Side-chain replacements in a nanobody against a flavin reductase-like protein

The surface covered by the nanobody was a patch of β-strands, bordered by loops and short stretches of helix, on a flavin reductase-like domain-containing protein from Pseudomonadota. It offered a mixture of hydrophobic side chains, serines, exposed backbone and a few charges. All the structures and binding outcomes described here were computed, and none came from an experiment.

Target sequence: MQADAAGFRGAMRQFAGSVCVLTAEGDAGPTGCVASSVSSFSAEPPVLALSLAQRSSTAQALRTGRALGISLLAPEDEAVAQRFSGFTGVSGAARFEGADWLRLEPGARVLSGALAGLGCEVQELLPRHGQVLVLARVHTIAPRAGQIAPLLYWHGAYRRLHQGGDA

Starting nanobody (VHH): QVQLQESGGGLVQAGGSLRLSCAASGYTISGLHLGWYRQAPGKEREFVAAILIGGITLYADSVKGRFTISRDNAKNTVYLQMNSLKPEDTAVYYCAAKEDGADRPDYWGQGTQVTVSS

Backbone model:
């Protein structure tokens, strides 16, 4: 069967996607959006790929060398998802209200307590088909707030090497 | 281009239920964020519900717990199940679709009237 837009989109539904908030500082101030296209491109060096509608304020805020924040959302992040969704009329800096943000090198904001927080630098932008493909170098990875570090530490290494096999 | 057509509106008594449908043509909905808005006479269009790519659902506070948005990608259709309807839910309901990363909906339906009588 030849690929058409309907067939292609139908096939892509089998590729389960995570939902992220992208954040950037544009010339007109901070902006961001919900995106589902974030994927790994390379581990060494750590580079990810994503695509956005070329006309979006987020895409237009991105240039080579600029910081890009990526926050992987959990189900409990509905309020943040709503503010960045583009459905409620919230725009600009108002998107960031009502939540706590971390600033990660090289300068991007990520949601405090996200499932994953990535501070990135835009490496390349390739406009094609009304979209822009972005490659971004990951500089900083924030741990999950309050829950990831204790679980990983308690199960894998515990405390500063004080492992006693006590009953 | 994406074309959206709503159906299922009508007159219903308070406490009743309706299910709105929005059929899409020209594109599949699986790659779009989808939503419902409503506009009562003399008021601005307001957000009602959305379902994002990946399945996260969003609701305005005024409808949470009473309305449910869902999608059927095989039928290229999005639904709004409206339960426990109130007279203040009376409005024209619009289906909307948004491309990933866009700042606002790109595509809109024509609207369907919902009237809730007391």
């Amino acid at each position: 069967m030849q690929a058409d837009a309907a067939g292609f989109r139908g096939a892509m539904r089998q590729f389960a996607g995570s939902v992220c908030v992208l954040t950037a500082e544009g010339d007109a101030g901070p902006t961001g959006c919900v995106a589902s296209s974030v994927s790994s491109f390379s581990a060494e060096p750590p580079v990810l790929a994503l695509s956005l509608a070329q006309r979006s304020s987020t895409a237009q805020a991105l240039r080579t060398g600029r910081a890009l924040g990526i926050s992987l959302l959990a189900p409990e992040d509905e309020a943040v998802a709503q503010r960045f969704s583009g459905f409620t009329g919230v725009s600009g800096a108002a998107r960031f209200e009502g939540a706590d943000w971390l600033r990660l090198e090289p300068g991007a904001r990520v949601l405090s307590g996200a499932l994953a927080g990535l501070g990135c630098e835009v490496q390349e932008l390739l406009p094609r088909h009304g979209q822009v493909l972005v490659l971004a170098r990951v500089h900083t990875i924030a741990p999950r707030a309050g829950q990831i570090a204790p679980l990983l530490y308690w199960h894998g290494a515990y405390r500063r090497l004080h492992q006693g096999g006590d009953a | 281009q994406v074309q959206l057509q709503e159906s299922g509106g009508g007159l219903v008594q308070a406490g009743g239920s309706l299910r709105l449908s929005c059929a899409a043509s020209g594109y599949t909905i699986s790659g779009l964020h989808l939503g419902w808005y409503r506009q009562a006479p003399g008021k601005e269009r307001e957000f009602v519900a959305a379902i994002l790519i990946g399945g996260i659902t969003l609701y305005a506070d005024s409808v949470k717990g009473r309305f449910t948005i869902s999608r059927d990608n095989a039928k290229n259709t999005v639904y709004l199940q409206m339960n426990s309807l109130k007279p203040e839910d009376t409005a024209v309901y619009y289906c909307a679709a948004k491309e990933d990363g866009a700042d606002r909906p790109d595509y809109w339906g024509q609207g369907t009237q919902v009237t809730v009588s007391s």

Residues are numbered sequentially along each chain, without an antibody numbering scheme. Each design was made from the best one so far, called the parent, which at first was the starting nanobody.

Design 1. G35T+L52E replaced the binder's Gly35, which grazed target Phe87, and Leu52 in CDR2, which lay against target Val34 and Phe87. Predicted affinity fell sharply. No reliable pose emerged, so the new contacts were unknown. A carboxylate probably suited those hydrophobic neighbours badly, although the threonine may also have crowded the ring.

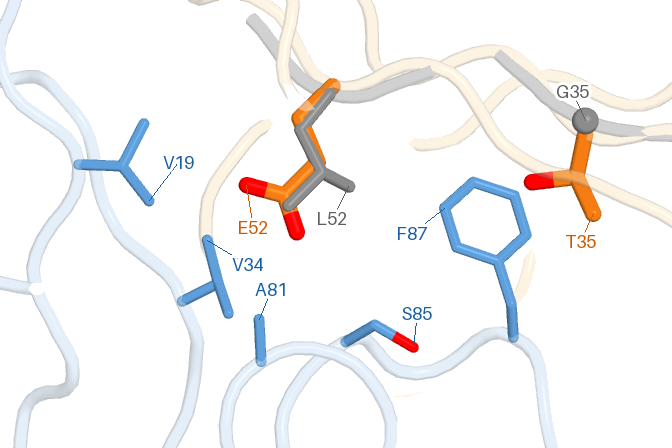
G35T+L52E laid onto the parent's pose near target Val34 and Phe87, with old side chains gray, new ones orange and target residues blue. These views use one predicted model apiece and draw its polar contacts as dashes; only those that persist from model to model count as bonds in the text.

Design 2. In CDR3, D103Q replaced an aspartate that rested on target Ser56 and Ser57, hydrogen-bonded to the backbone and side chain of Ser57, and formed a salt bridge with target Arg95. The design scored below the parent. Glutamine only brushed those residues and target Gly86, suggesting that a longer, neutral amide could not stand in for the short carboxylate.

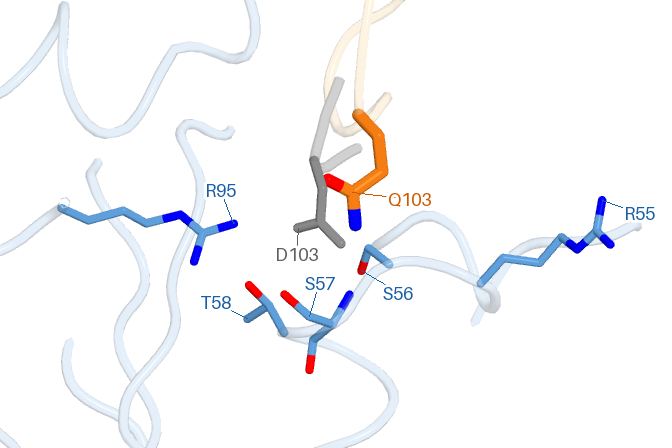
D103Q beside target Ser56, Ser57 and Arg95.

Design 3. A50V+G54A enlarged two small CDR2 residues: Ala50, which touched target Phe87, and Gly54, which just reached target Val19. This was a much poorer predicted binder, and it could not be placed with confidence. Valine may have been too bulky beside the ring, or the loop may have needed the backbone freedom of glycine.

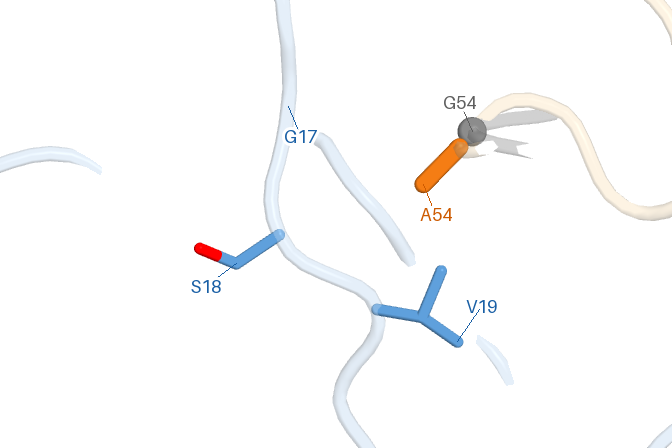
G54A near target Gly17, Ser18 and Val19.

Design 4. L58N+G101D altered the binder's Leu58, which lay along a target helix at Glu78, Ala81 and Gln82, and its Gly101, whose backbone hydrogen-bonded to target Val34 and Ser56. The modelled interface deteriorated severely, leaving no dependable pose. Asparagine presumably gave up hydrophobic contact, while aspartate added a side chain where the loop ran close to the target. Either could have been responsible.

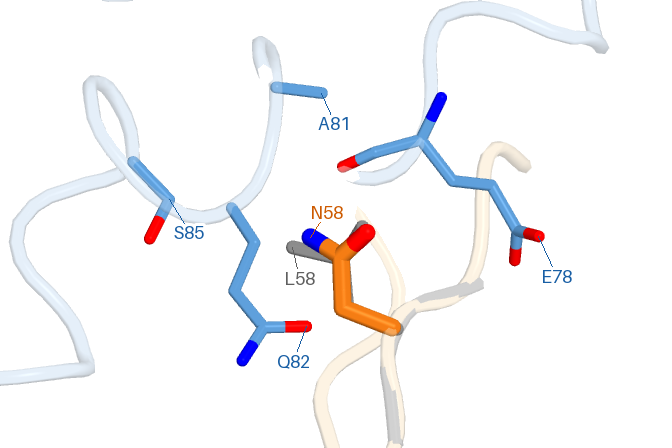
L58N laid onto the parent's pose beside target Glu78, Ala81 and Gln82.

Design 5. P105L exchanged a CDR3 proline that sat against target Phe87. The replacement was predicted to weaken binding. Leucine kept that contact, and the binder's Ser30 and Ile56 gained contacts with target Arg13 and Leu73, respectively. Within CDR3, however, Lys98 lost its packing against target Gly86, Asp100 its backbone hydrogen bond to target Ala53, and Asp103 its salt bridge to target Arg95. Proline's rigidity had probably held the loop in shape.

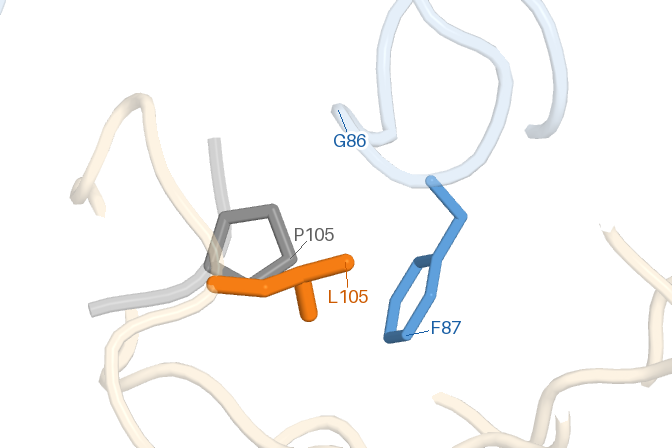
P105L next to target Gly86 and Phe87.

Design 6. D103Y put an aromatic ring in place of the aspartate that engaged target Ser56, Ser57 and Arg95. It scored far below the parent and gave no trustworthy pose. Like glutamine, tyrosine removed the negative charge, and its bulk may explain the heavier penalty.

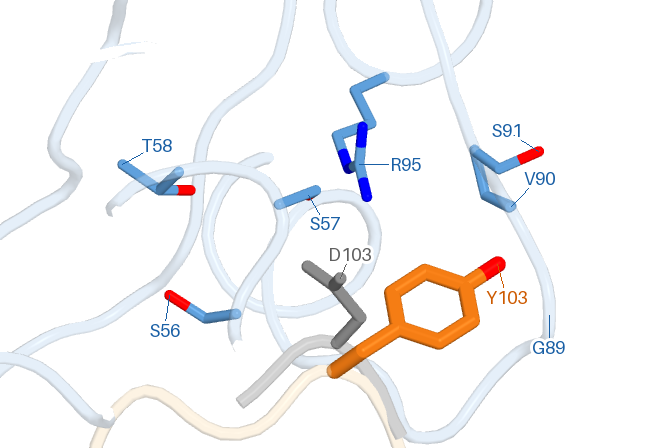
D103Y with target Ser56, Ser57, Val90 and Arg95.

Design 7. A50R swapped the binder's methyl group against target Phe87 for a long, positively charged side chain. Predicted affinity dropped steeply, and the binding geometry became uncertain. Since this replacement came alone, it showed that position 50 was sensitive in its own right, most likely because there was little room beside the ring.

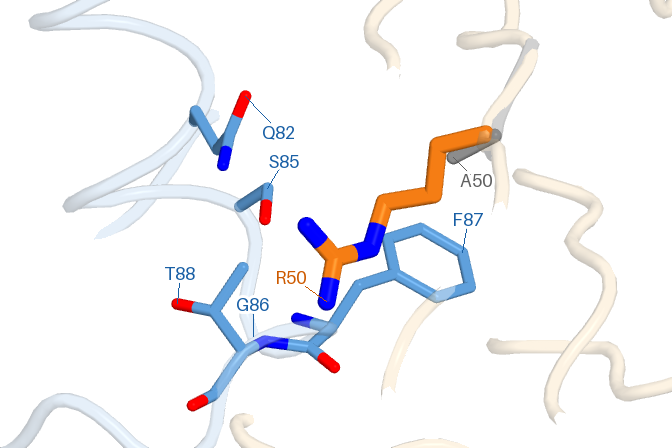
A50R laid onto the parent's pose near target Ser85, Phe87 and Thr88.

Design 8. S30G+D100S changed Ser30 in CDR1, in glancing contact with target Arg9 and Arg13, and Asp100 in CDR3, which touched target Ala35 and hydrogen-bonded to target Ser36 and Ala53. The pair was predicted to weaken binding greatly. No convincing complex was found. Serine was perhaps too short to replace the carboxylate at target Ser36, though a more flexible CDR1 could have contributed.

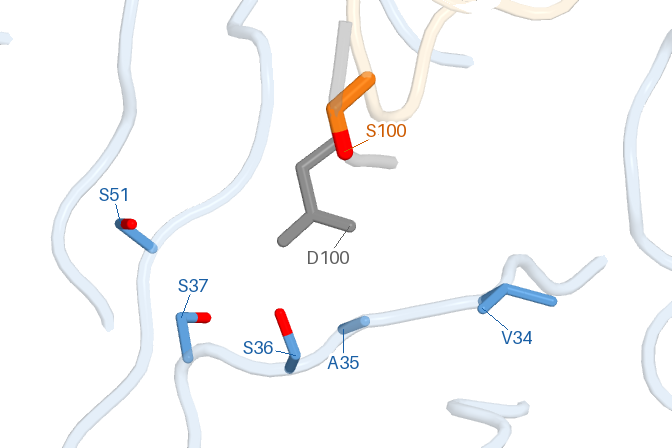
D100S beside target Ala35, Ser36 and Ser37.

Design 9. Y27Q+T28S replaced neighbours in CDR1, where Tyr27 leaned on target Arg9 and Thr28 on target Ala6 and Arg9. Predicted affinity rose, and this design became the parent. The binder's Gln27 made no persistent contact, while its Ser28 still met target Arg9. The contacts did not explain the gain, but the tyrosine's packing appeared dispensable.

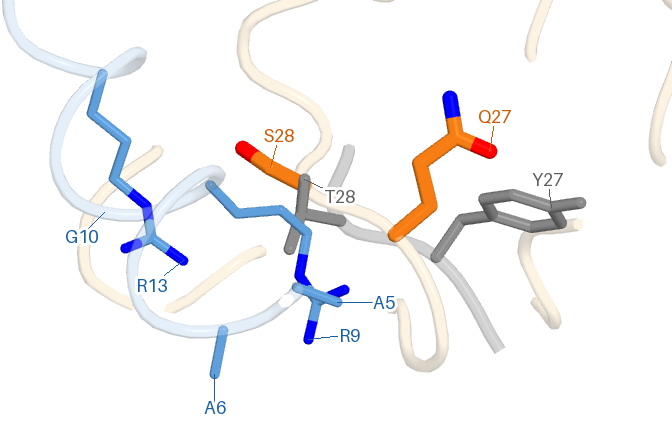
Y27Q+T28S near target Ala6, Arg9 and Arg13.

Design 10. L52M+L58H changed two CDR2 leucines, Leu52 against target Val34 and Phe87, and Leu58 against target Ala81 and Gln82. The result was a far poorer predicted binder than its parent, with no reliable placement. Flexible methionine and polar histidine may each have fitted less snugly than leucine, but their effects could not be separated.

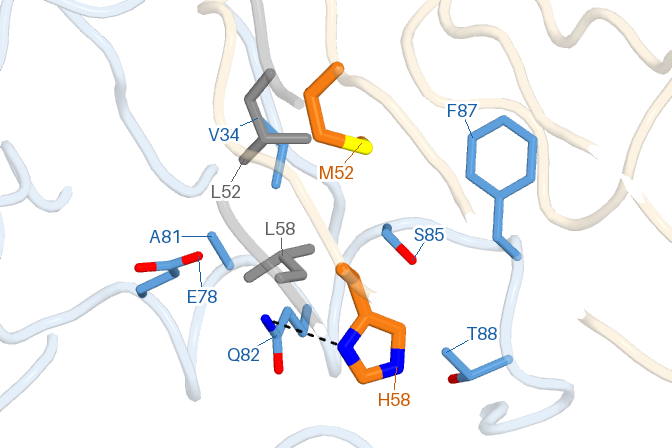
L52M+L58H with target Val34, Ala81, Gln82 and Phe87.

Design 11. Q27E+L52M put a charge at the binder's Gln27, which had no lasting target contact, and again replaced the leucine on target Val34 and Phe87. The modelled interface deteriorated markedly. Glutamate found no steady partner either, and methionine kept the leucine's contacts while adding target Ser85. Elsewhere, binder Ile53 lost its packing against target Ser36, as did binder Asp103 against target Ser56. Methionine may have shifted how the nanobody sat, although an effect of the new charge could not be excluded.

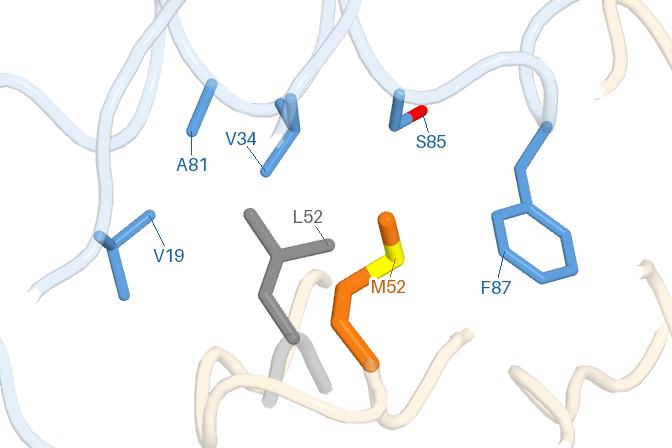
L52M among target Val34, Ser85 and Phe87.

Design 12. D100E+D106N replaced two CDR3 aspartates. In this parent, Asp100 touched target Ala35 and hydrogen-bonded to the backbones of target Ser36 and Ala53, whereas Asp106 had no consistent contact. The modelled interface improved, and both replacements were carried forward. The binder's Glu100 kept the old interactions, lay against target Ser36 and Ser37, and added hydrogen bonds to both hydroxyls and to the Ser37 backbone. Its Asn106 made no stable contact. The extra methylene probably let the carboxylate reach more donors, though neither replacement was tested alone.

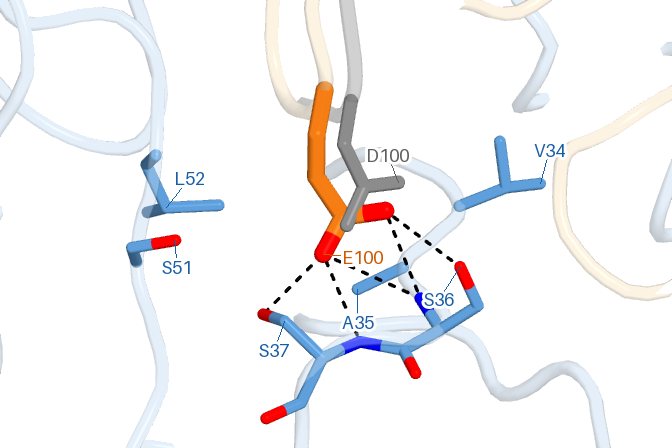
D100E beside target Ala35, Ser36 and Ser37.

Design 13. L34N+A102G altered two binder residues with only marginal contacts, Leu34 near target Phe87 and Ala102 near target Ala53 and Ser56. The design scored well below the parent. Both new residues kept those faint contacts, and glycine also skimmed target Ser85 and Gly86, which hardly accounted for so large a loss. The leucine probably faced the nanobody core, where asparagine would fit poorly, and glycine may have loosened CDR3.

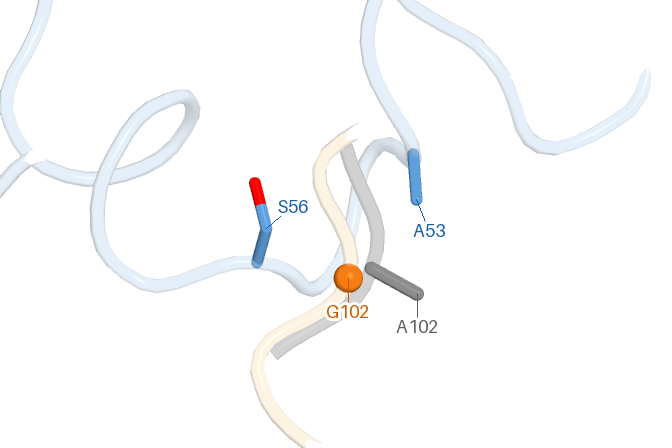
A102G near target Ala53 and Ser56, with the parent laid onto the new pose.

Design 14. G35L+L52F added bulk at the binder's Gly35, at the edge of target Phe87, and at its Leu52, which now rested on target Val19 and Val34. Predicted affinity fell a long way, and no pose was credible. Overcrowding around the ring and the valines was a plausible cause, with either replacement potentially to blame.

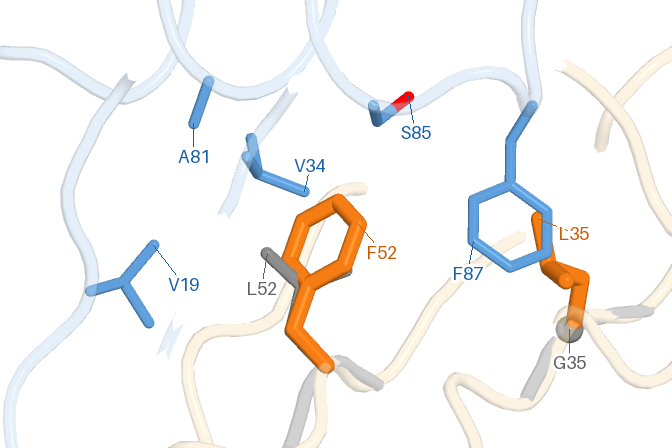
G35L+L52F laid onto the parent's pose near target Val19, Val34 and Phe87.

Design 15. E100M+P105Y replaced the CDR3 glutamate bonded to target Ser36 and Ser37 and the proline against target Phe87. Together they were predicted to weaken binding drastically, and the complex could not be modelled with confidence. Methionine lacked the carboxylate's hydrogen-bonding oxygens, and tyrosine, like leucine earlier, may have relaxed a loop shaped by proline.

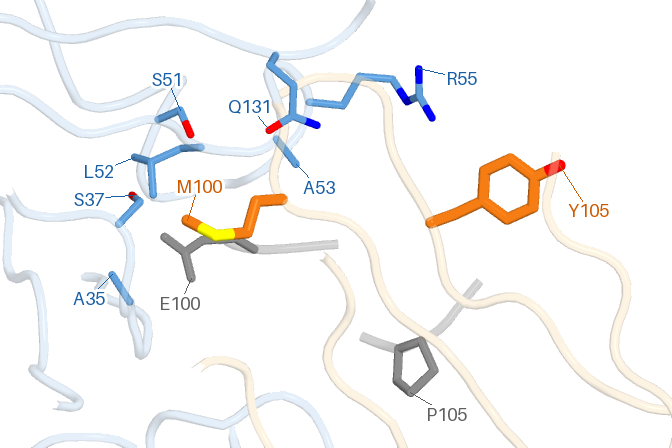
E100M+P105Y laid onto the parent's pose, with target Ala35, Ser37 and Ala53.

Design 16. I56F replaced a CDR2 isoleucine that touched target Val19. The design was a better predicted binder and was kept. Phenylalanine retained that contact and extended to target Pro75, Glu78 and Ala81, while the backbone of binder Tyr59 gained hydrogen bonds to target Glu78 and Gln82. The broader ring seemed to fill the space beside the target helix and settle CDR2 against it.

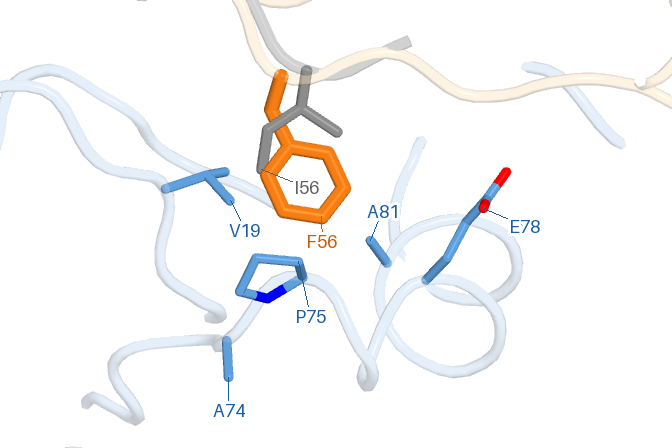
I56F among target Val19, Pro75, Glu78 and Ala81.

The best design overall was design 16, which carried Y27Q+T28S+I56F+D100E+D106N. It scored far above the starting nanobody, and its interface was predicted with confidence.

Final sequence: QVQLQESGGGLVQAGGSLRLSCAASGQSISGLHLGWYRQAPGKEREFVAAILIGGFTLYADSVKGRFTISRDNAKNTVYLQMNSLKPEDTAVYYCAAKEEGADRPNYWGQGTQVTVSS

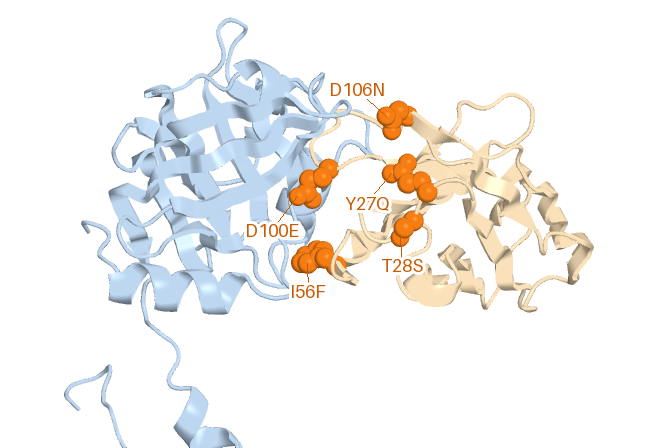
The whole final complex, with the target pale blue, the binder pale orange and the side chains that differ from the start as orange spheres.

The predictions favoured a binder that enclosed target Phe87. In the final model, the nanobody's His33, Tyr37, Phe47, Ala50, Lys98 and Pro105 surrounded that ring, with framework Tyr37 also bonding to its backbone. A small residue was preferred at binder position 50, and proline at 105. Alongside, CDR2 did best with hydrophobic side chains: Leu52 on target Val19 and Val34, Leu58 on target Ala81 and Gln82, and an aromatic ring at 56 reaching from target Val19 to the helix, where binder Lys64 paired with target Glu78.

On the polar side, the predictions favoured two CDR3 carboxylates: glutamate at 100 for target Ser36 and Ser37, and aspartate at 103 for target Ser57 and Arg95. Single replacements argued against a large charged residue at binder position 50, a neutral one at 103 and loss of the proline at 105. Paired replacements, where blame was less certain, argued against enlarging the binder's glycines at 35, 54 and 101, exchanging its leucines at 34, 52 and 58, or removing the acid at 100.